Student: The target is a DUF4304 domain-containing protein from Gimesia: MNQVLKELVIPKLRGIGFRGSMPHFRRLRDEQTDLLTFQFSTSGGKFVVEVAFASAGPFETSWGKIIERKKLTAHDLNNRLRLGPKVDGENDFWFIYEGANARPMHELAELLNTHIQTEAETYWNREN

The starting design is a 94-residue minibinder: QRRRRLELVKAWLVPRGRNDVEVAARFRLPSGDEIDVSLRQLDPDEVTVYVRGLPRREARRALRELRRHRGELAAAFIEVSGLPIPASKIRFQN

Predicted complex (target, then binder):
Amino acid sequence: MNQVLKELVIPKLRGIGFRGSMPHFRRLRDEQTDLLTFQFSTSGGKFVVEVAFASAGPFETSWGKIIERKKLTAHDLNNRLRLGPKVDGENDFWFIYEGANARPMHELAELLNTHIQTEAETYWNREN
Amino acid sequence: QRRRRLELVKAWLVPRGRNDVEVAARFRLPSGDEIDVSLRQLDPDEVTVYVRGLPRREARRALRELRRHRGELAAAFIEVSGLPIPASKIRFQN
Repeated sequence: MNQVLKELVIPKLRGIGFRGSMPHFRRLRDEQTDLLTFQFSTSGGKFVVEVAFASAGPFETSWGKIIERKKLTAHDLNNRLRLGPKVDGENDFWFIYEGANARPMHELAELLNTHIQTEAETYWNREN
Repeated sequence: QRRRRLELVKAWLVPRGRNDVEVAARFRLPSGDEIDVSLRQLDPDEVTVYVRGLPRREARRALRELRRHRGELAAAFIEVSGLPIPASKIRFQN
């Protein structure tokens, strides 16, 4: 799965201004930092993708620590959006590439790219 | 000093969604340093620990120390969430 993401997802993220390396990516905009983080199951075969954003400049975490925007990750924020199809208004979607209910990896990459271009961009461009 | 326990300073539940339980916690290391973590159950069979508010290199260093304290991390997750988890199912990510 990592190779498929590297080939089909990461280049498109970079094309819309994201920088970083697995699992954490940042897009530094003039007034805002956009965040995207992958979280793989430690048992393998599936992952989730979460997005967040913060105002430009140094970020003060909910714990009072200051972190530079270039070092910030979606995991540093409590207010996050998990990408994927919603069922009954709940988002508990896993991108599953091995085992029960697995999908072809190219299909998962296309689904993820669609949610980045729609769901994630809508979230990042909402009014602060 | 190395034998001293990890001290739980404070912790709470972070609202997530269905089948997603997150405990945000501050621990004091034996060194006296305070580390902010999430203990997150996305999968019933494991709780993943990740460090918050530190750059990647510092976070990896903190995780190395936290690996010595799986019992204390599991106990904190159980106490706050009420969900059972054995220490052997505590996992670590950066």

Where do they meet?

Tutor: The binder's strands and loops lie against target strands and loops, including Q39 to K46, W63, and the stretch from H75 to R82. Every structure and outcome here comes from prediction, not measurement. Each mutant is compared with the baseline, the best design so far.

Student: The binder's R16, on strand 1, hydrogen-bonds to the target's N78 backbone, close to the like-charged R80. True or false: R16->H changes binding very little.

Tutor: False; predicted binding deteriorates. Histidine hydrogen-bonds to R80, but the N78 bond goes, as does the salt bridge from binder R18 to target D92. Those losses may outweigh any relief from repulsion.

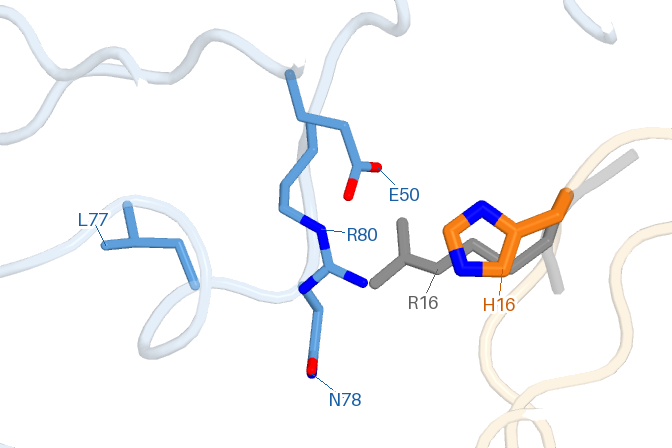
R16->H beside target N78 and R80, with the old side chain gray, the new one orange and target residues blue. In every panel, a dashed line is a polar contact in that particular model; the description keeps to bonds found in a majority of the models.

Student: Binder loop residue E46 hydrogen-bonds to the target's T42 and S43. Does E46->Q bind more tightly?

Tutor: No, predicted binding is essentially unchanged, so E46 stays. Glutamine still bonds to both, though not to T42's backbone, suggesting the charge is dispensable.

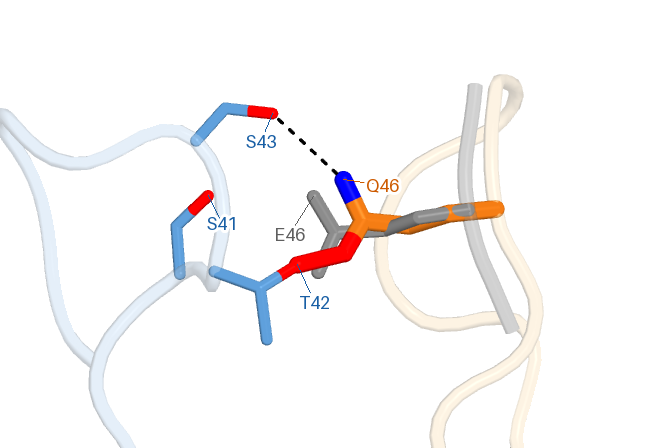
E46->Q with target S41, T42 and S43.

Student: R40, on binder strand 3, hydrogen-bonds to target Q39 and forms a salt bridge with E50, near R80 and R82. Would R40->M bind any differently?

Tutor: Yes, far more weakly in the prediction. Methionine packs against target H75 but loses both polar links, and binder R16 abandons N78's backbone and pairs with E50. That acid apparently needs a positive partner at position 40.

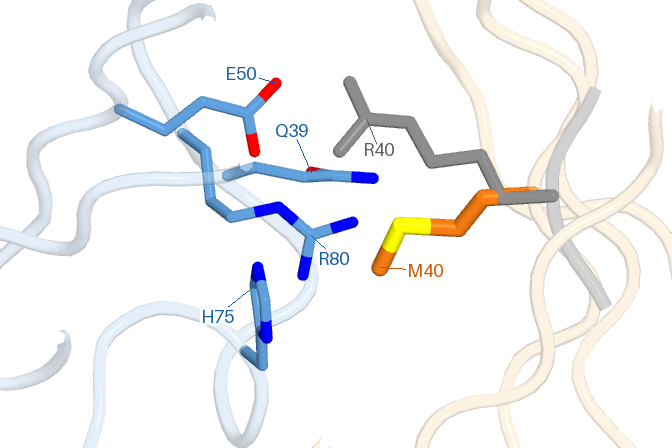
R40->M with target Q39, E50, H75 and R80.

Student: R91, on binder strand 5, rests against target T42. Is R91->K worth pursuing?

Tutor: Not for binding, which is predicted to stay about level. Lysine packs there too, so either long side chain seems adequate. We keep R91.

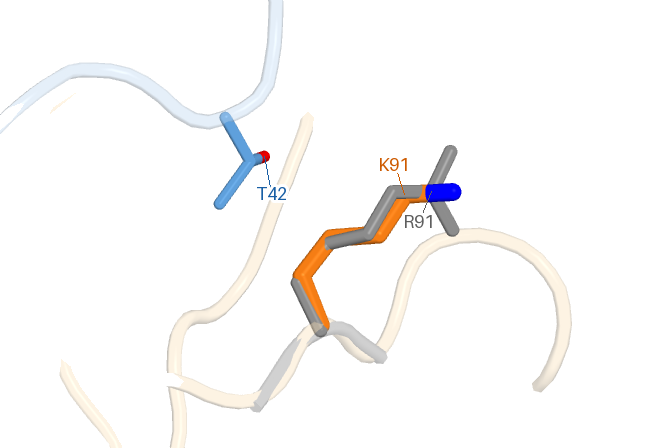
R91->K beside target T42.

Student: Binder D20 on strand 2 and D43 in a loop form salt bridges with target R82 and K46 respectively, while R56 on helix 1 hydrogen-bonds to S21 and M22's backbone. True or false: combining D20->N, D43->Y and R56->Y changes binding very little.

Tutor: False; predicted binding falls sharply, and the mutant has no reliable placement on the target. Removing two salt-bridging acids is a plausible cause, but no single change can be blamed.

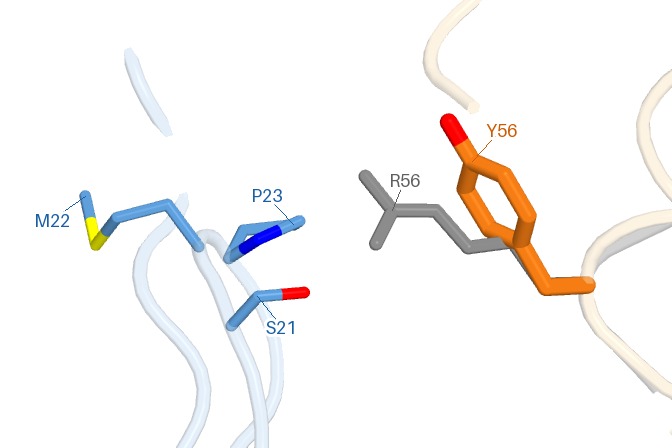
R56->Y laid onto the baseline's pose, near target S21, M22 and P23.

Student: Back to binder R16 and its bond to the target's N78 backbone. Does R16->M bind more tightly?

Tutor: No; binding is predicted to be weaker. Methionine only grazes N78 and R80, and the R18 bridge to target D92 goes again. Length without a hydrogen-bond donor seems insufficient.

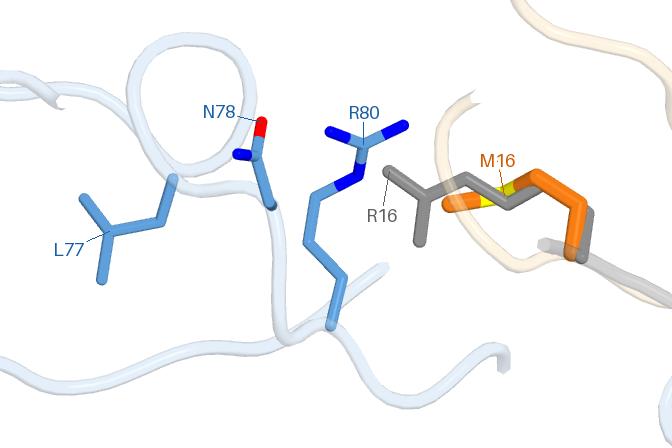
R16->M with target L77, N78 and R80.

Student: Besides bridging to target D92, binder loop residue R18 packs against E90 and bonds to it through its own backbone. A25 on strand 2 brushes target W63, and D36 on strand 3 packs against it. Would R18->Y, A25->L and D36->E together bind differently?

Tutor: Yes, more weakly, the prediction says. Y18 keeps only the E90 packing, E36 still meets W63, and L25 makes no lasting contact. Binder A24 and R26 also lose contacts with W63, so either patch could be responsible.

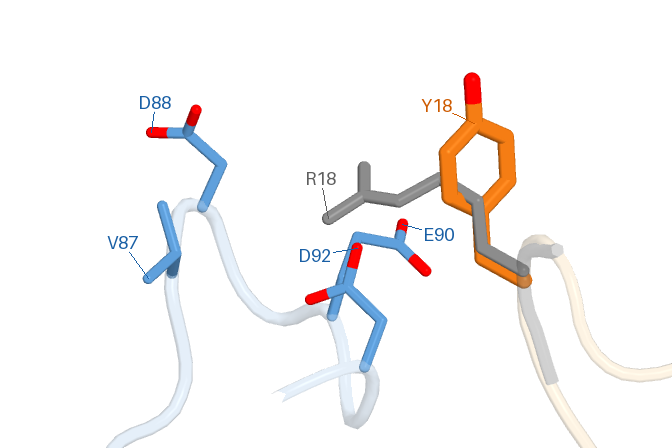
R18->Y with target V87, D88, E90 and D92.

Student: Binder A25 brushes target W63, E46 bonds to T42 and S43, and R56 to S21 and M22. Is A25->L with E46->D and R56->F worth pursuing?

Tutor: No, it is predicted to bind worse. The shorter D46 reaches T42 but not S43, and neither L25 nor F56 stays in touch with the target. Both mutants carrying L25 lose the same W63 contacts, though neither isolates that change.

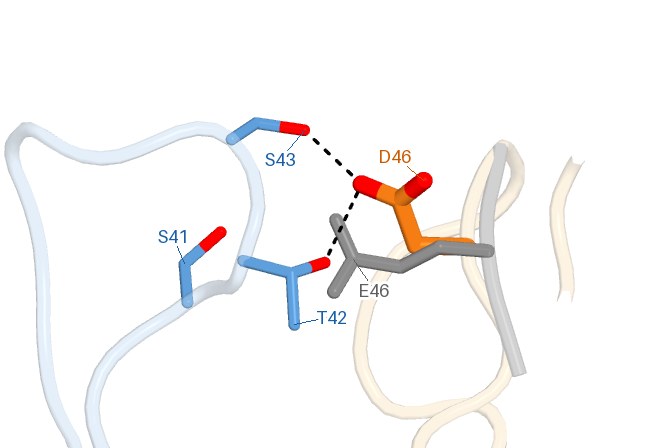
E46->D with target S41, T42 and S43.

Student: T48, on binder strand 4, sits just within reach of target Q39 and T42. True or false: T48->H changes binding very little.

Tutor: False; computed binding deteriorates. Histidine gains a hydrogen bond to Q39 and packs against S41, while binder E34 loses its backbone bond to target K65. The contacts don't clearly explain the decline.

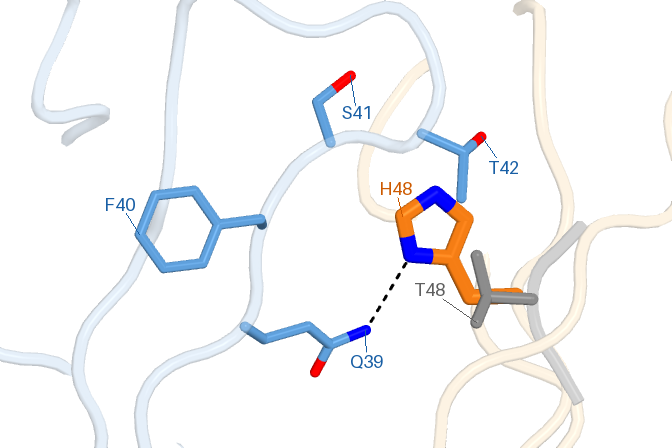
T48->H with target Q39, F40, S41 and T42.

Student: Does R16->W, replacing the binder's link to the N78 backbone, bind more tightly?

Tutor: No; predicted binding is much weaker. Tryptophan lies against target R80, but the N78 bond and the R18 bridge to D92 both vanish. A bulky ring seems a poor substitute for a flexible hydrogen-bond donor.

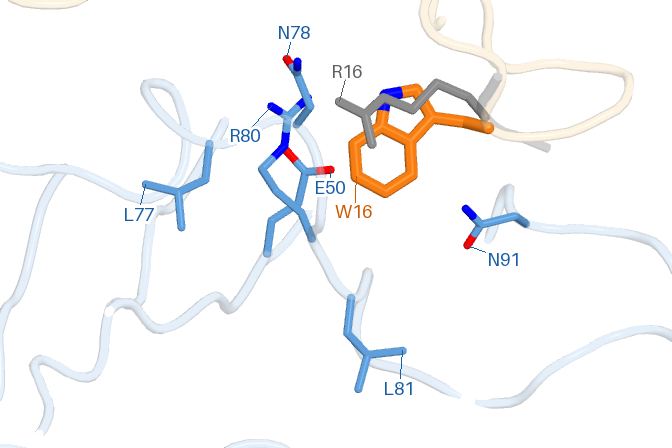
R16->W with target E50, L77, N78 and R80.

Student: Binder K10, on strand 1, and D36 both pack against target W63, and R16 holds N78. Would K10->R, R16->G and D36->E together bind differently?

Tutor: Yes, far more weakly by prediction, with no trustworthy binding arrangement. Losing R16 fits the earlier results, and glycine may loosen the strand, but the other changes could contribute.

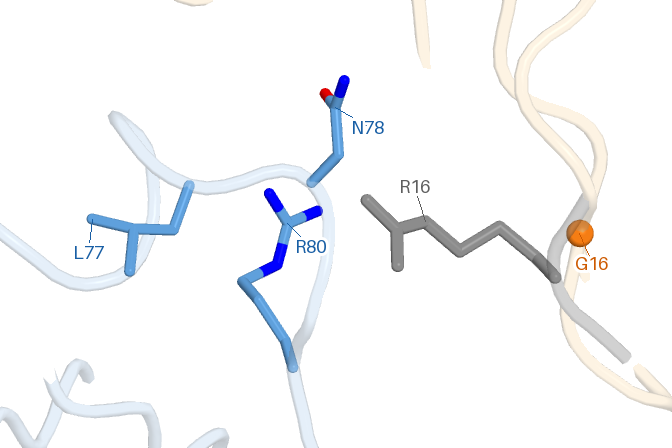
R16->G laid onto the baseline's pose, near target L77, N78 and R80.

Student: R26, on binder strand 2, packs against target W63 and hydrogen-bonds to its backbone. Is R26->L worth pursuing?

Tutor: Yes, it is predicted to bind better and becomes the baseline. Leucine gives up the hydrogen bond but keeps the packing, while binder W12 gains contact with target S62, and R52 with D76. A compact hydrophobic side chain probably suits the tryptophan ring. The E34 bond to K65 disappears here too, so it looks dispensable.

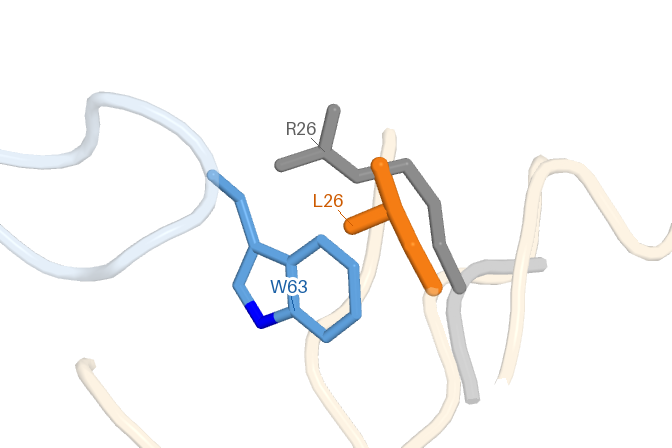
R26->L beside target W63.

Student: In this baseline, binder A24 on strand 2 only skims target W63. True or false: A24->K changes binding very little.

Tutor: False; modelled binding deteriorates. Lysine packs against and hydrogen-bonds to target N78, but brings positive charge close to R80, and binder R18 loses its bonds to V87, E90 and D92. Repulsion may be shifting the fit.

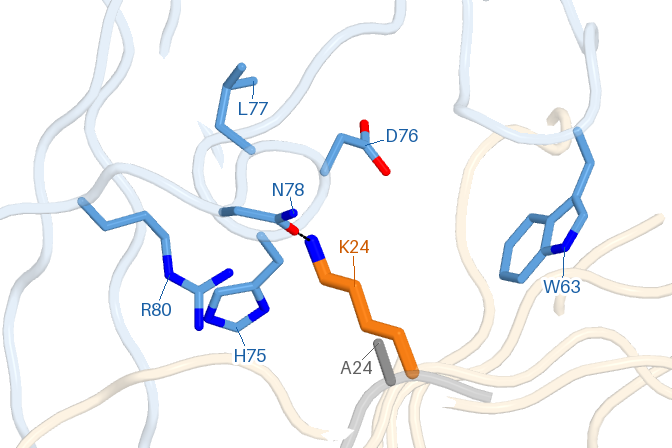
A24->K with target W63, N78 and R80.

Student: On binder strand 1, K10 touches target W63, and W12 touches S62 and W63. In the loop, D43 pairs with K46. Does combining K10->A, W12->E and D43->E bind more tightly?

Tutor: Yes, tighter binding is predicted, and all three join L26 in the baseline. A10 still touches W63, and E12 hydrogen-bonds to N78. The longer E43 keeps the K46 bridge while bonding to target S41 and packing against W94. Extra reach and less positive charge near R80 may help, but the credit can't be divided.

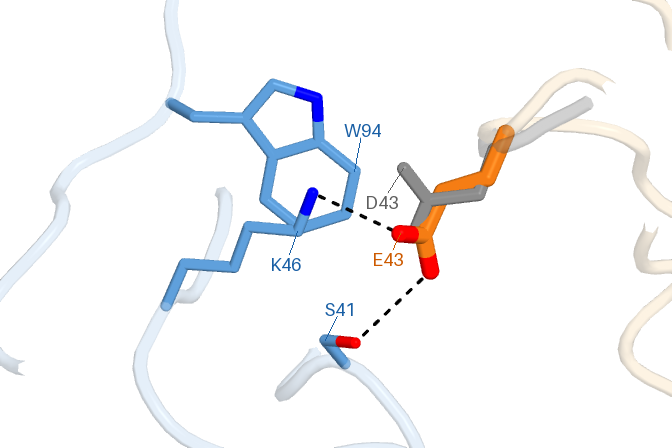
D43->E with target S41, K46 and W94.

Student: Binder R16 now packs against target N78 as well as bonding to its backbone, still near R80. Would R16->E bind differently?

Tutor: Yes, more weakly in the prediction. Although its charge complements R80, glutamate finds no stable contact, and binder R18 loses V87 and D92. It cannot donate a hydrogen bond to a backbone carbonyl, which may matter more than charge.

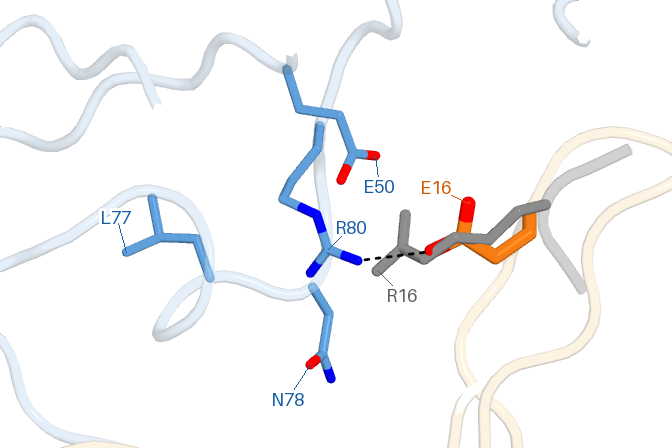
R16->E with target E50, L77, N78 and R80.

Student: Binder loop residue G53 hydrogen-bonds through its backbone to target D76. Is G53->H worth pursuing?

Tutor: No, it is expected to bind worse. H53 keeps that bond, adds others to target K65 and D76, and packs against T61, I67 and D76, while binder D36 loses a hydrogen bond to W63. The added contacts don't explain the result; perhaps the loop needs glycine's flexibility.

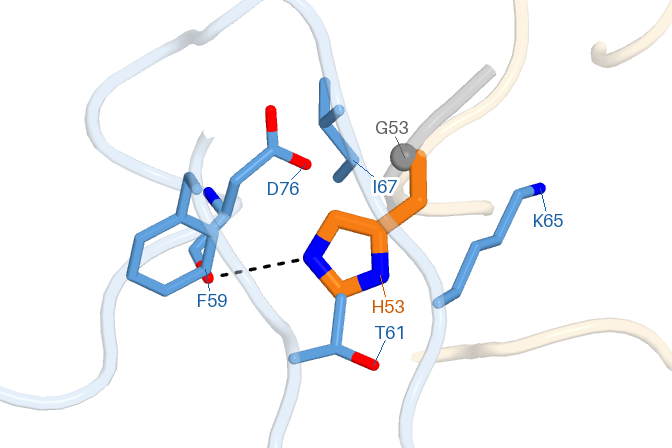
G53->H with target T61, K65, I67 and D76.

Student: Which design comes out best?

Tutor: The one carrying K10->A, W12->E, R26->L and D43->E: QRRRRLELVAAELVPRGRNDVEVAALFRLPSGDEIDVSLRQLEPDEVTVYVRGLPRREARRALRELRRHRGELAAAFIEVSGLPIPASKIRFQN

It is predicted to bind far better than the starting design, with a confidently modelled interface.

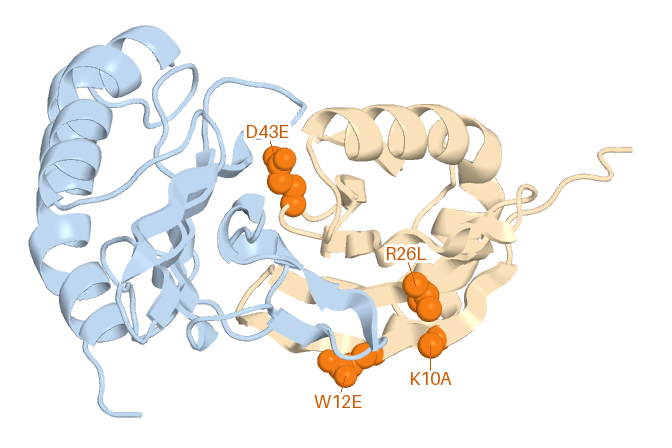
The final complex, target pale blue and binder pale orange, with side chains that differ from the start as orange spheres.

Student: So what does this target want from a binder?

Tutor: The predictions favor arginine at binder position 16, bonding to target N78, and at 40, pairing with E50, despite the positive charges nearby. Binder R18's bridge to D92 often disappears in weaker mutants. The best design sets acids D20, E22 and E43 against target R82, R80 and K46, and keeps Y50 and R52 against H75 to R80, though these weren't tested singly.

Target W63 favors leucine over arginine at binder position 26, and A10, E12 and E43 help as a set. Position 46 accepts glutamate or glutamine, and 91 arginine or lysine. The predictions argue against replacing R16 or R40, putting lysine at 24, or putting histidine at 48 or 53, even where that adds contacts.